# Substitutions in a minibinder against a Hyphomicrobiales lysozyme

Target lysozyme: MSAAGKGARVARVKSRYLAGGAAGAALLTFATTYTAGWEGTSYKAYLDTIAQPPVWTICQGDTYDVKPGMVETKAGCEVRLRRQILEHEARMLSCAPELLMAPGETYVAINDWAYNAGTGAACRSSLIRKVKAGDLRGACNELSRWVFAGGKVVKGLANRRVNGLPGLISNRALCLRGLG

Starting binder: VTASDREAFERNERKFLRIMRRYFDPGDPDSRRIRRRFRALMRRKRRALDRGDAAALRAMLGR

Predicted starting complex, target first:
Amino acid sequence: MSAAGKGARVARVKSRYLAGGAAGAALLTFATTYTAGWEGTSYKAYLDTIAQPPVWTICQGDTYDVKPGMVETKAGCEVRLRRQILEHEARMLSCAPELLMAPGETYVAINDWAYNAGTGAACRSSLIRKVKAGDLRGACNELSRWVFAGGKVVKGLANRRVNGLPGLISNRALCLRGLG
Amino acid sequence: VTASDREAFERNERKFLRIMRRYFDPGDPDSRRIRRRFRALMRRKRRALDRGDAAALRAMLGR
């Protein structure tokens, strides 16, 4: 099954996580743990009033089939997050299949950034242009720029992109660590 | 350019071939377009290798 896209069609690119065998599966487990660490988890549905229109939300920001009063299990949140990660991966591979050349940790770091910042903005970024040019180290360094919301530096974004937290490596540090 | 740099280039070339085999459908026209782009990137790396530009080669390999 092919997805229609801009121009005549969008190239089919298989998920590194699903099509990468045992290493791909292990990388997906790492990616879900990593993104969950940064996103936090809500086991009870809540109404996200920042969204327009407001939308019922659960787990690590999932809105699929979420009802008022819904409670999810740890396993249910994990299933939801894996689906979200795979969906965001597919969007990123649609615009930047060159990501497949990245080492595993670099791949996860860039995809976590895109998950948080939005795949549309990510696809238009100078970071992804550097990935496409083969400049992975330059791409990792671009993560330092993604610390703003509403025109101001946001501590949580600076932590996620650059500083890290105890026990939770930042996007830039993980990206660079993958490069060695 | 050291022997280590040459070995890194060769590993990168093998990785490219594995990626094309594993993640793209054979015969897909967009696979051909992406392969051409990747080959162009590999040619730039090859040129850096051939002219002895270790700094450029290492930068393109992420080393």

All structures were modeled, and every effect on binding is a prediction rather than a measurement.

## Helix 2 near target E98

Round 1 combined D28->E and R37->D in the starting binder, the initial template. D28, in a loop, grazed target R12, while R37, in helix 2, formed a salt bridge with target E98 near the like-charged K132. The pair was computed to be neutral and was not kept. E28 paired with target R9 and R12, but D37 placed a negative charge beside target E98, so the effects may have canceled.

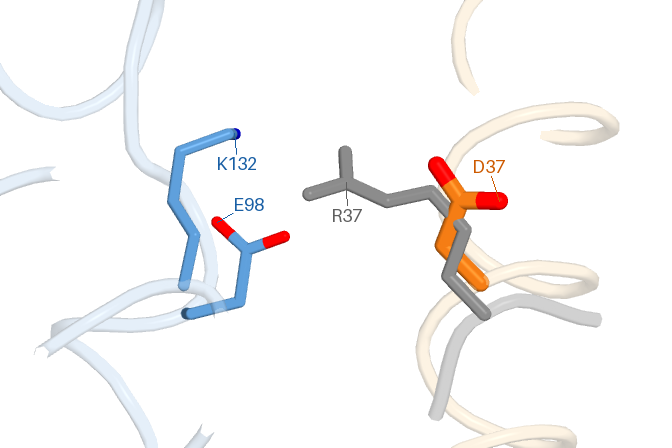
R37->D near target E98 and K132, with the old side chain gray, the new one orange and target residues blue. Here and below, any dashes link polar atoms that lie close in one sampled model; the text counts only contacts that most of the models share.

Round 2 made R37->V alone, replacing the same partner of target E98. No appreciable change was predicted, and the template stood. Valine scarcely reached E98; relief of repulsion from target K132 perhaps offset the lost salt bridge.

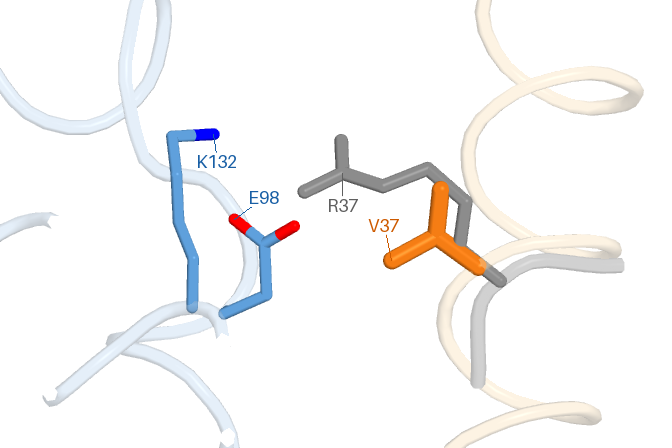
R37->V with target E98 and K132.

Round 3 introduced F38->L in helix 2, where phenylalanine lay against target P97, E98 and M101. This was computed to be favorable and became the template. Leucine retained only the E98 contact, while binder R22 gained target A19 and binder L41 lost target A133. The contacts offered no clear explanation, although a smaller side chain may have let the helices settle better.

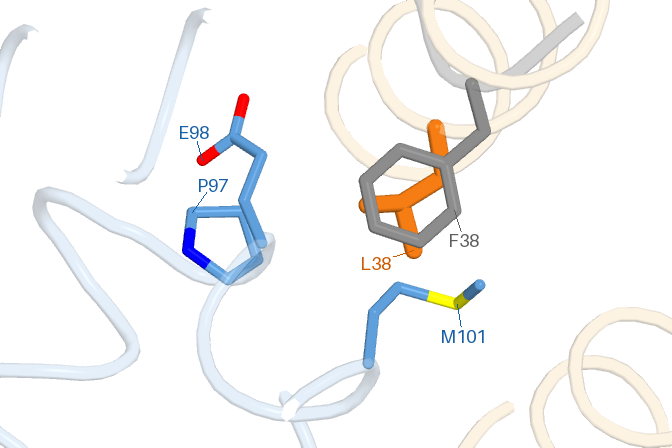
F38->L with target P97, E98 and M101.

## The end of helix 1, the adjoining loop and helix 2

In round 4, R22->I replaced a helix 1 arginine that rested on target A19 and G20 and hydrogen-bonded to the G20 backbone. Predicted binding was essentially unchanged, so arginine stayed. Isoleucine touched only A19, suggesting that the hydrogen bond was dispensable.

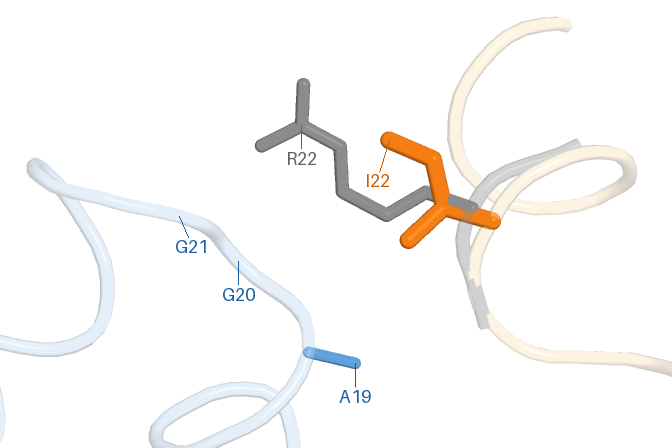
R22->I with target A19, G20 and G21.

Round 5 tested D25->P at a loop residue that formed a salt bridge with target K14. The result was a predicted loss, and proline was dropped. The complex could not be modeled reliably; loss of the charge or a constrained loop backbone could have been responsible.

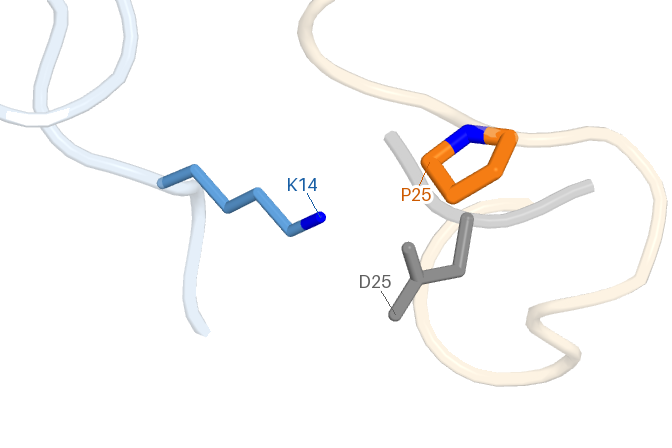
D25->P with target K14.

Round 6 paired D28->Y with R37->V. D28 brushed target R12, and R37 now contacted target P97 and the C95 backbone as well as E98. The combination was computed to be unfavorable and was discarded. No dependable binding geometry emerged. Valine had been tolerated before, which cast suspicion on tyrosine, but the template had since changed and neither substitution could be blamed alone.

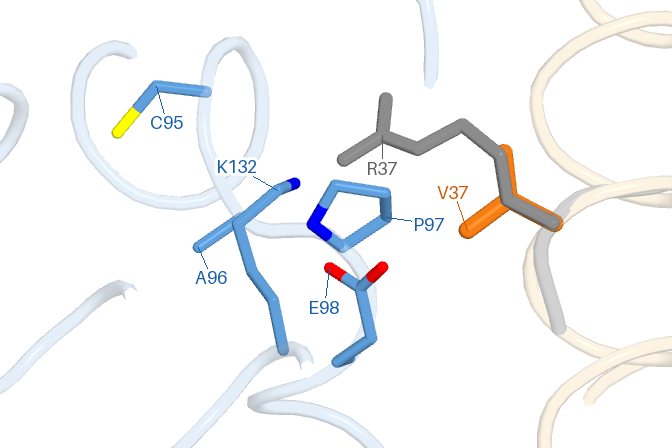
R37->V with target C95, A96, P97, E98 and K132.

## The C-terminal region and helix 1

Round 7 made G62->N in the binder's terminal loop, where the glycine backbone hydrogen-bonded to target R137. A predicted gain made this the template. Asparagine preserved that bond, lay against target L136 and added hydrogen bonds to the target backbone at G134, L136 and R137. Its amide probably satisfied backbone groups that glycine could not reach.

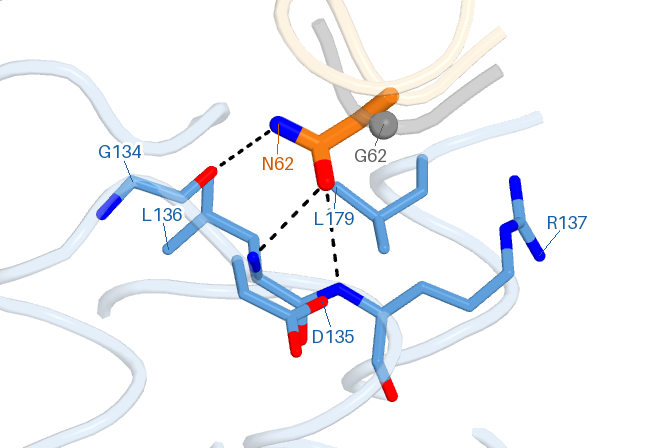
G62->N with target G134, D135, L136, R137 and L179.

In round 8, R22->E reversed the charge of the residue contacting target A19 and G20. It was computed to be unfavorable, and R22 was retained. Glutamate only skimmed target K14 and A19. Because isoleucine had given up the G20 hydrogen bond without penalty, poorer packing on A19 or the negative charge seemed the likelier cause.

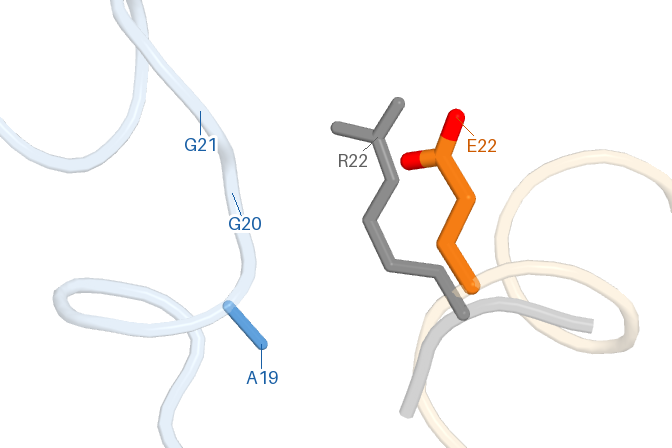
R22->E with target A19, G20 and G21.

Round 9 placed A59->R in helix 3, where alanine had no persistent target contact. The substitution gave a predicted gain and was carried forward. Arginine reached target D135, plausibly helped by its length and opposite charge, although no salt bridge was modeled. Hydrogen bonds to the target backbone also shifted: binder R37 and R44 gained bonds to C95 and K132, respectively, while binder K15 and N62 lost those to A102 and G134. K15 also moved clear of the like-charged target R16.

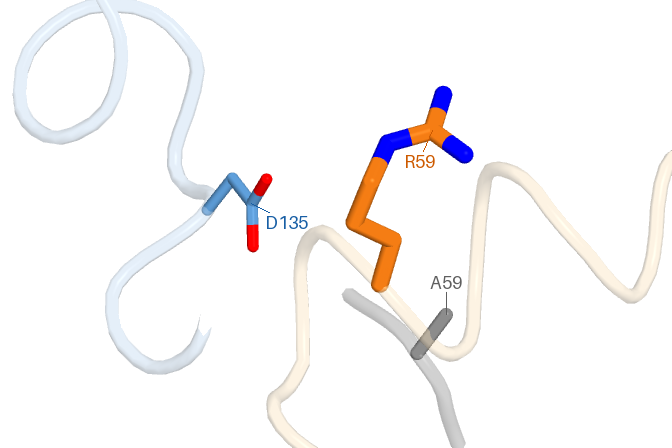
A59->R with target D135.

Round 10 introduced N12->D at a helix 1 position in marginal contact with target M101. It was computed to be favorable and entered the template. Aspartate remained just as peripheral, though binder N62 regained its bond to target G134. The local contacts did not explain the gain.

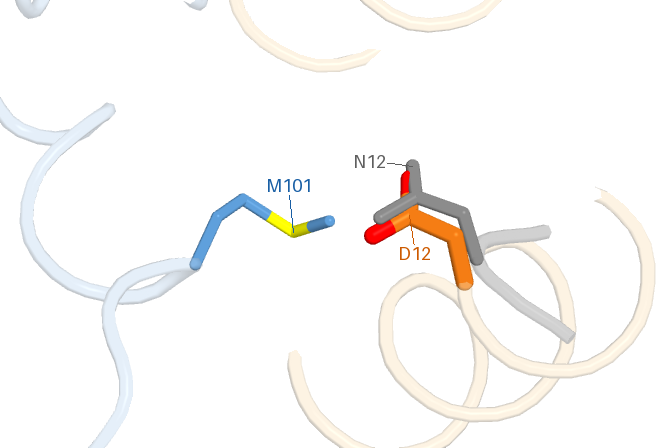
N12->D with target M101.

## Helix 2 near target K132

Round 11 tested R37->H, replacing the arginine that engaged target C95, P97 and E98 close to K132. The predicted loss was large, and the template was unchanged. Histidine made only glancing contact with E98, and binder R22, S31 and R59 lost interactions with target A19, R12 and D135, respectively. A shorter, mostly neutral ring probably could not span arginine's partners. Given the earlier tolerance of valine, R37 may have become more important as its contacts grew.

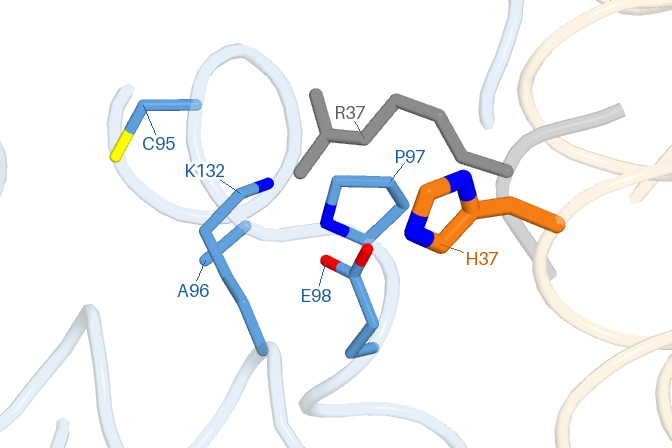
R37->H with target C95, A96, P97, E98 and K132.

In round 12, R44->I replaced a helix 2 residue hydrogen-bonded to the backbone of target K132. This was computed to be strongly unfavorable and was rejected. Isoleucine, whose side chain cannot donate a hydrogen bond, found no lasting partner, and binder R59 again lost target D135. R44 may therefore have anchored this edge of the interface.

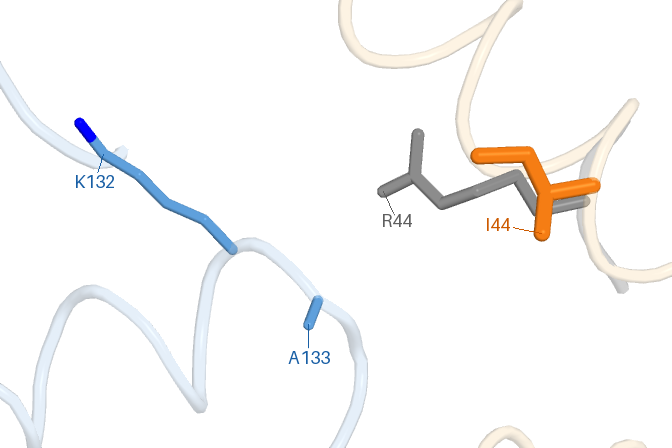
R44->I with target K132 and A133.

## The nonpolar patch and the target's N-terminal loop

Round 13 made I19->V in helix 1, where isoleucine sat against target L100 and M101. Valine brought a predicted gain and was adopted. It kept both contacts, while binder R22 and N62 lost hydrogen bonds to target A19 and G134, respectively. The smaller side chain may have fitted more easily, but the contacts did not establish why.

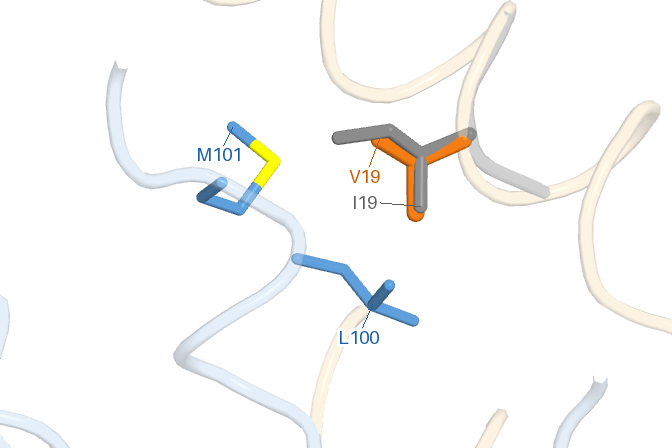
I19->V with target L100 and M101.

Round 14 tested D30->S at a helix 2 residue lying against target R12. The computed effect was neutral, and aspartate remained. Serine maintained the contact, which apparently needed no negative charge in this template.

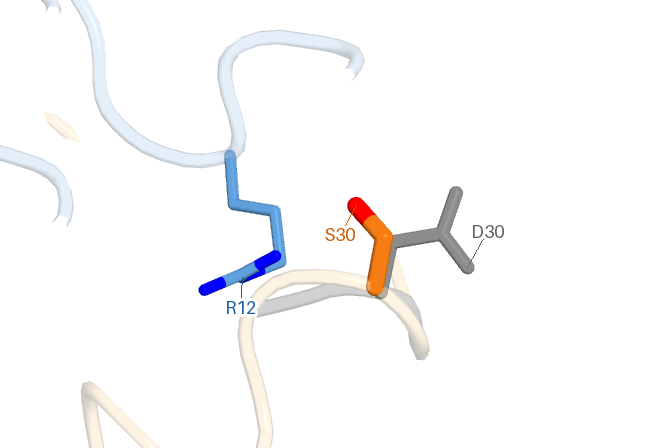
D30->S with target R12.

Round 15 combined R22->E with I34->L. R22 contacted target A19 and G20, and I34, in helix 2, touched target V13 and P97. Together they were computed to be favorable, and both joined the template. E22 again made little contact, whereas L34 added target A11 and S94. Binder D30 gained a backbone-to-backbone hydrogen bond with target R12, and binder R37 and L38 settled against target K132 and P97, respectively. Since R22->E alone had been a predicted loss, broader packing by leucine was the likelier source, but I34->L was never tested separately.

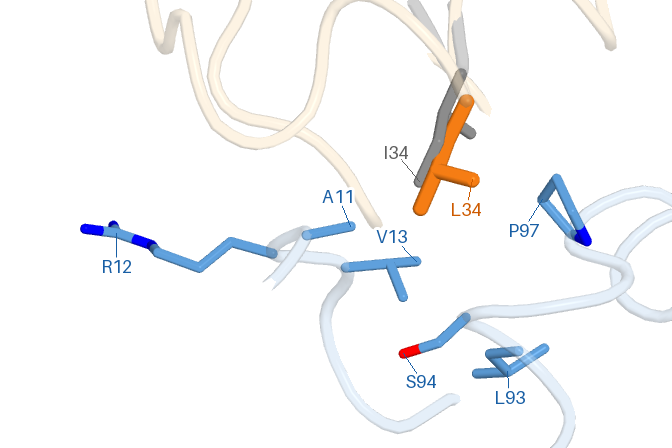
I34->L with target A11, R12, V13, L93, S94 and P97.

Round 16 introduced D30->E. Aspartate now lay against target R9 and R12, forming a salt bridge with the former and a backbone hydrogen bond with the latter. Neither gain nor loss was predicted, so D30 stayed. Glutamate instead formed a salt bridge with R12, and binder L34 lost target A11, suggesting a roughly even exchange.

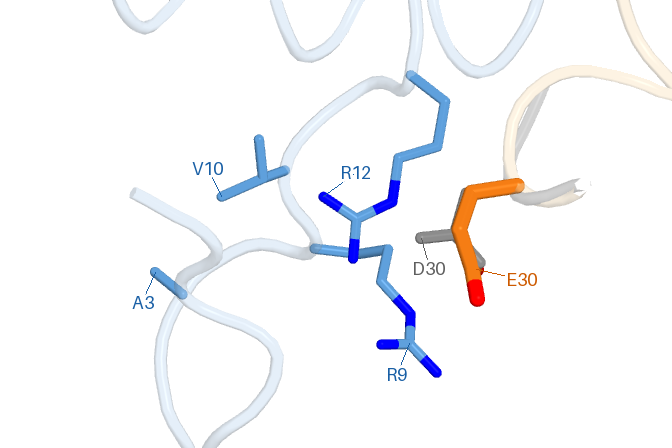
D30->E with target A3, R9, V10 and R12.

## The interface as a whole

The best design came from round 15 and carried N12->D, I19->V, R22->E, I34->L, F38->L, A59->R and G62->N. It showed a large predicted gain over the start, with a confidently modeled interface.

Final binder: VTASDREAFERDERKFLRVMREYFDPGDPDSRRLRRRLRALMRRKRRALDRGDAAALRRMLNR

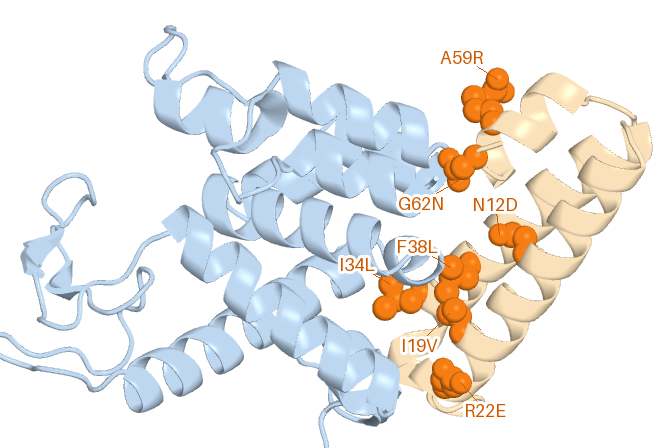
The final complex, with the target pale blue, the binder pale orange and side chains that differ from the start as orange spheres.

The predictions favored aliphatic side chains against the target surface around V13, P97, L100 and M101: valine at binder position 19, leucine at 38 and probably leucine at 34. Binder K15, F16, Y23 and F24 also lined this surface but were never varied.

Around that core, the models favored arginine at binder positions 37 and 44 for reaching target E98 and the C95 and K132 backbones, arginine at 59 beside target D135, and asparagine at 62 for backbone hydrogen bonds. Aspartate was preferred at binder position 12 for unclear reasons, while position 30 tolerated serine or glutamate. The predictions argued most strongly against R37->H and R44->I, and also against D25->P, R22->E on its own, and D28->Y combined with R37->V.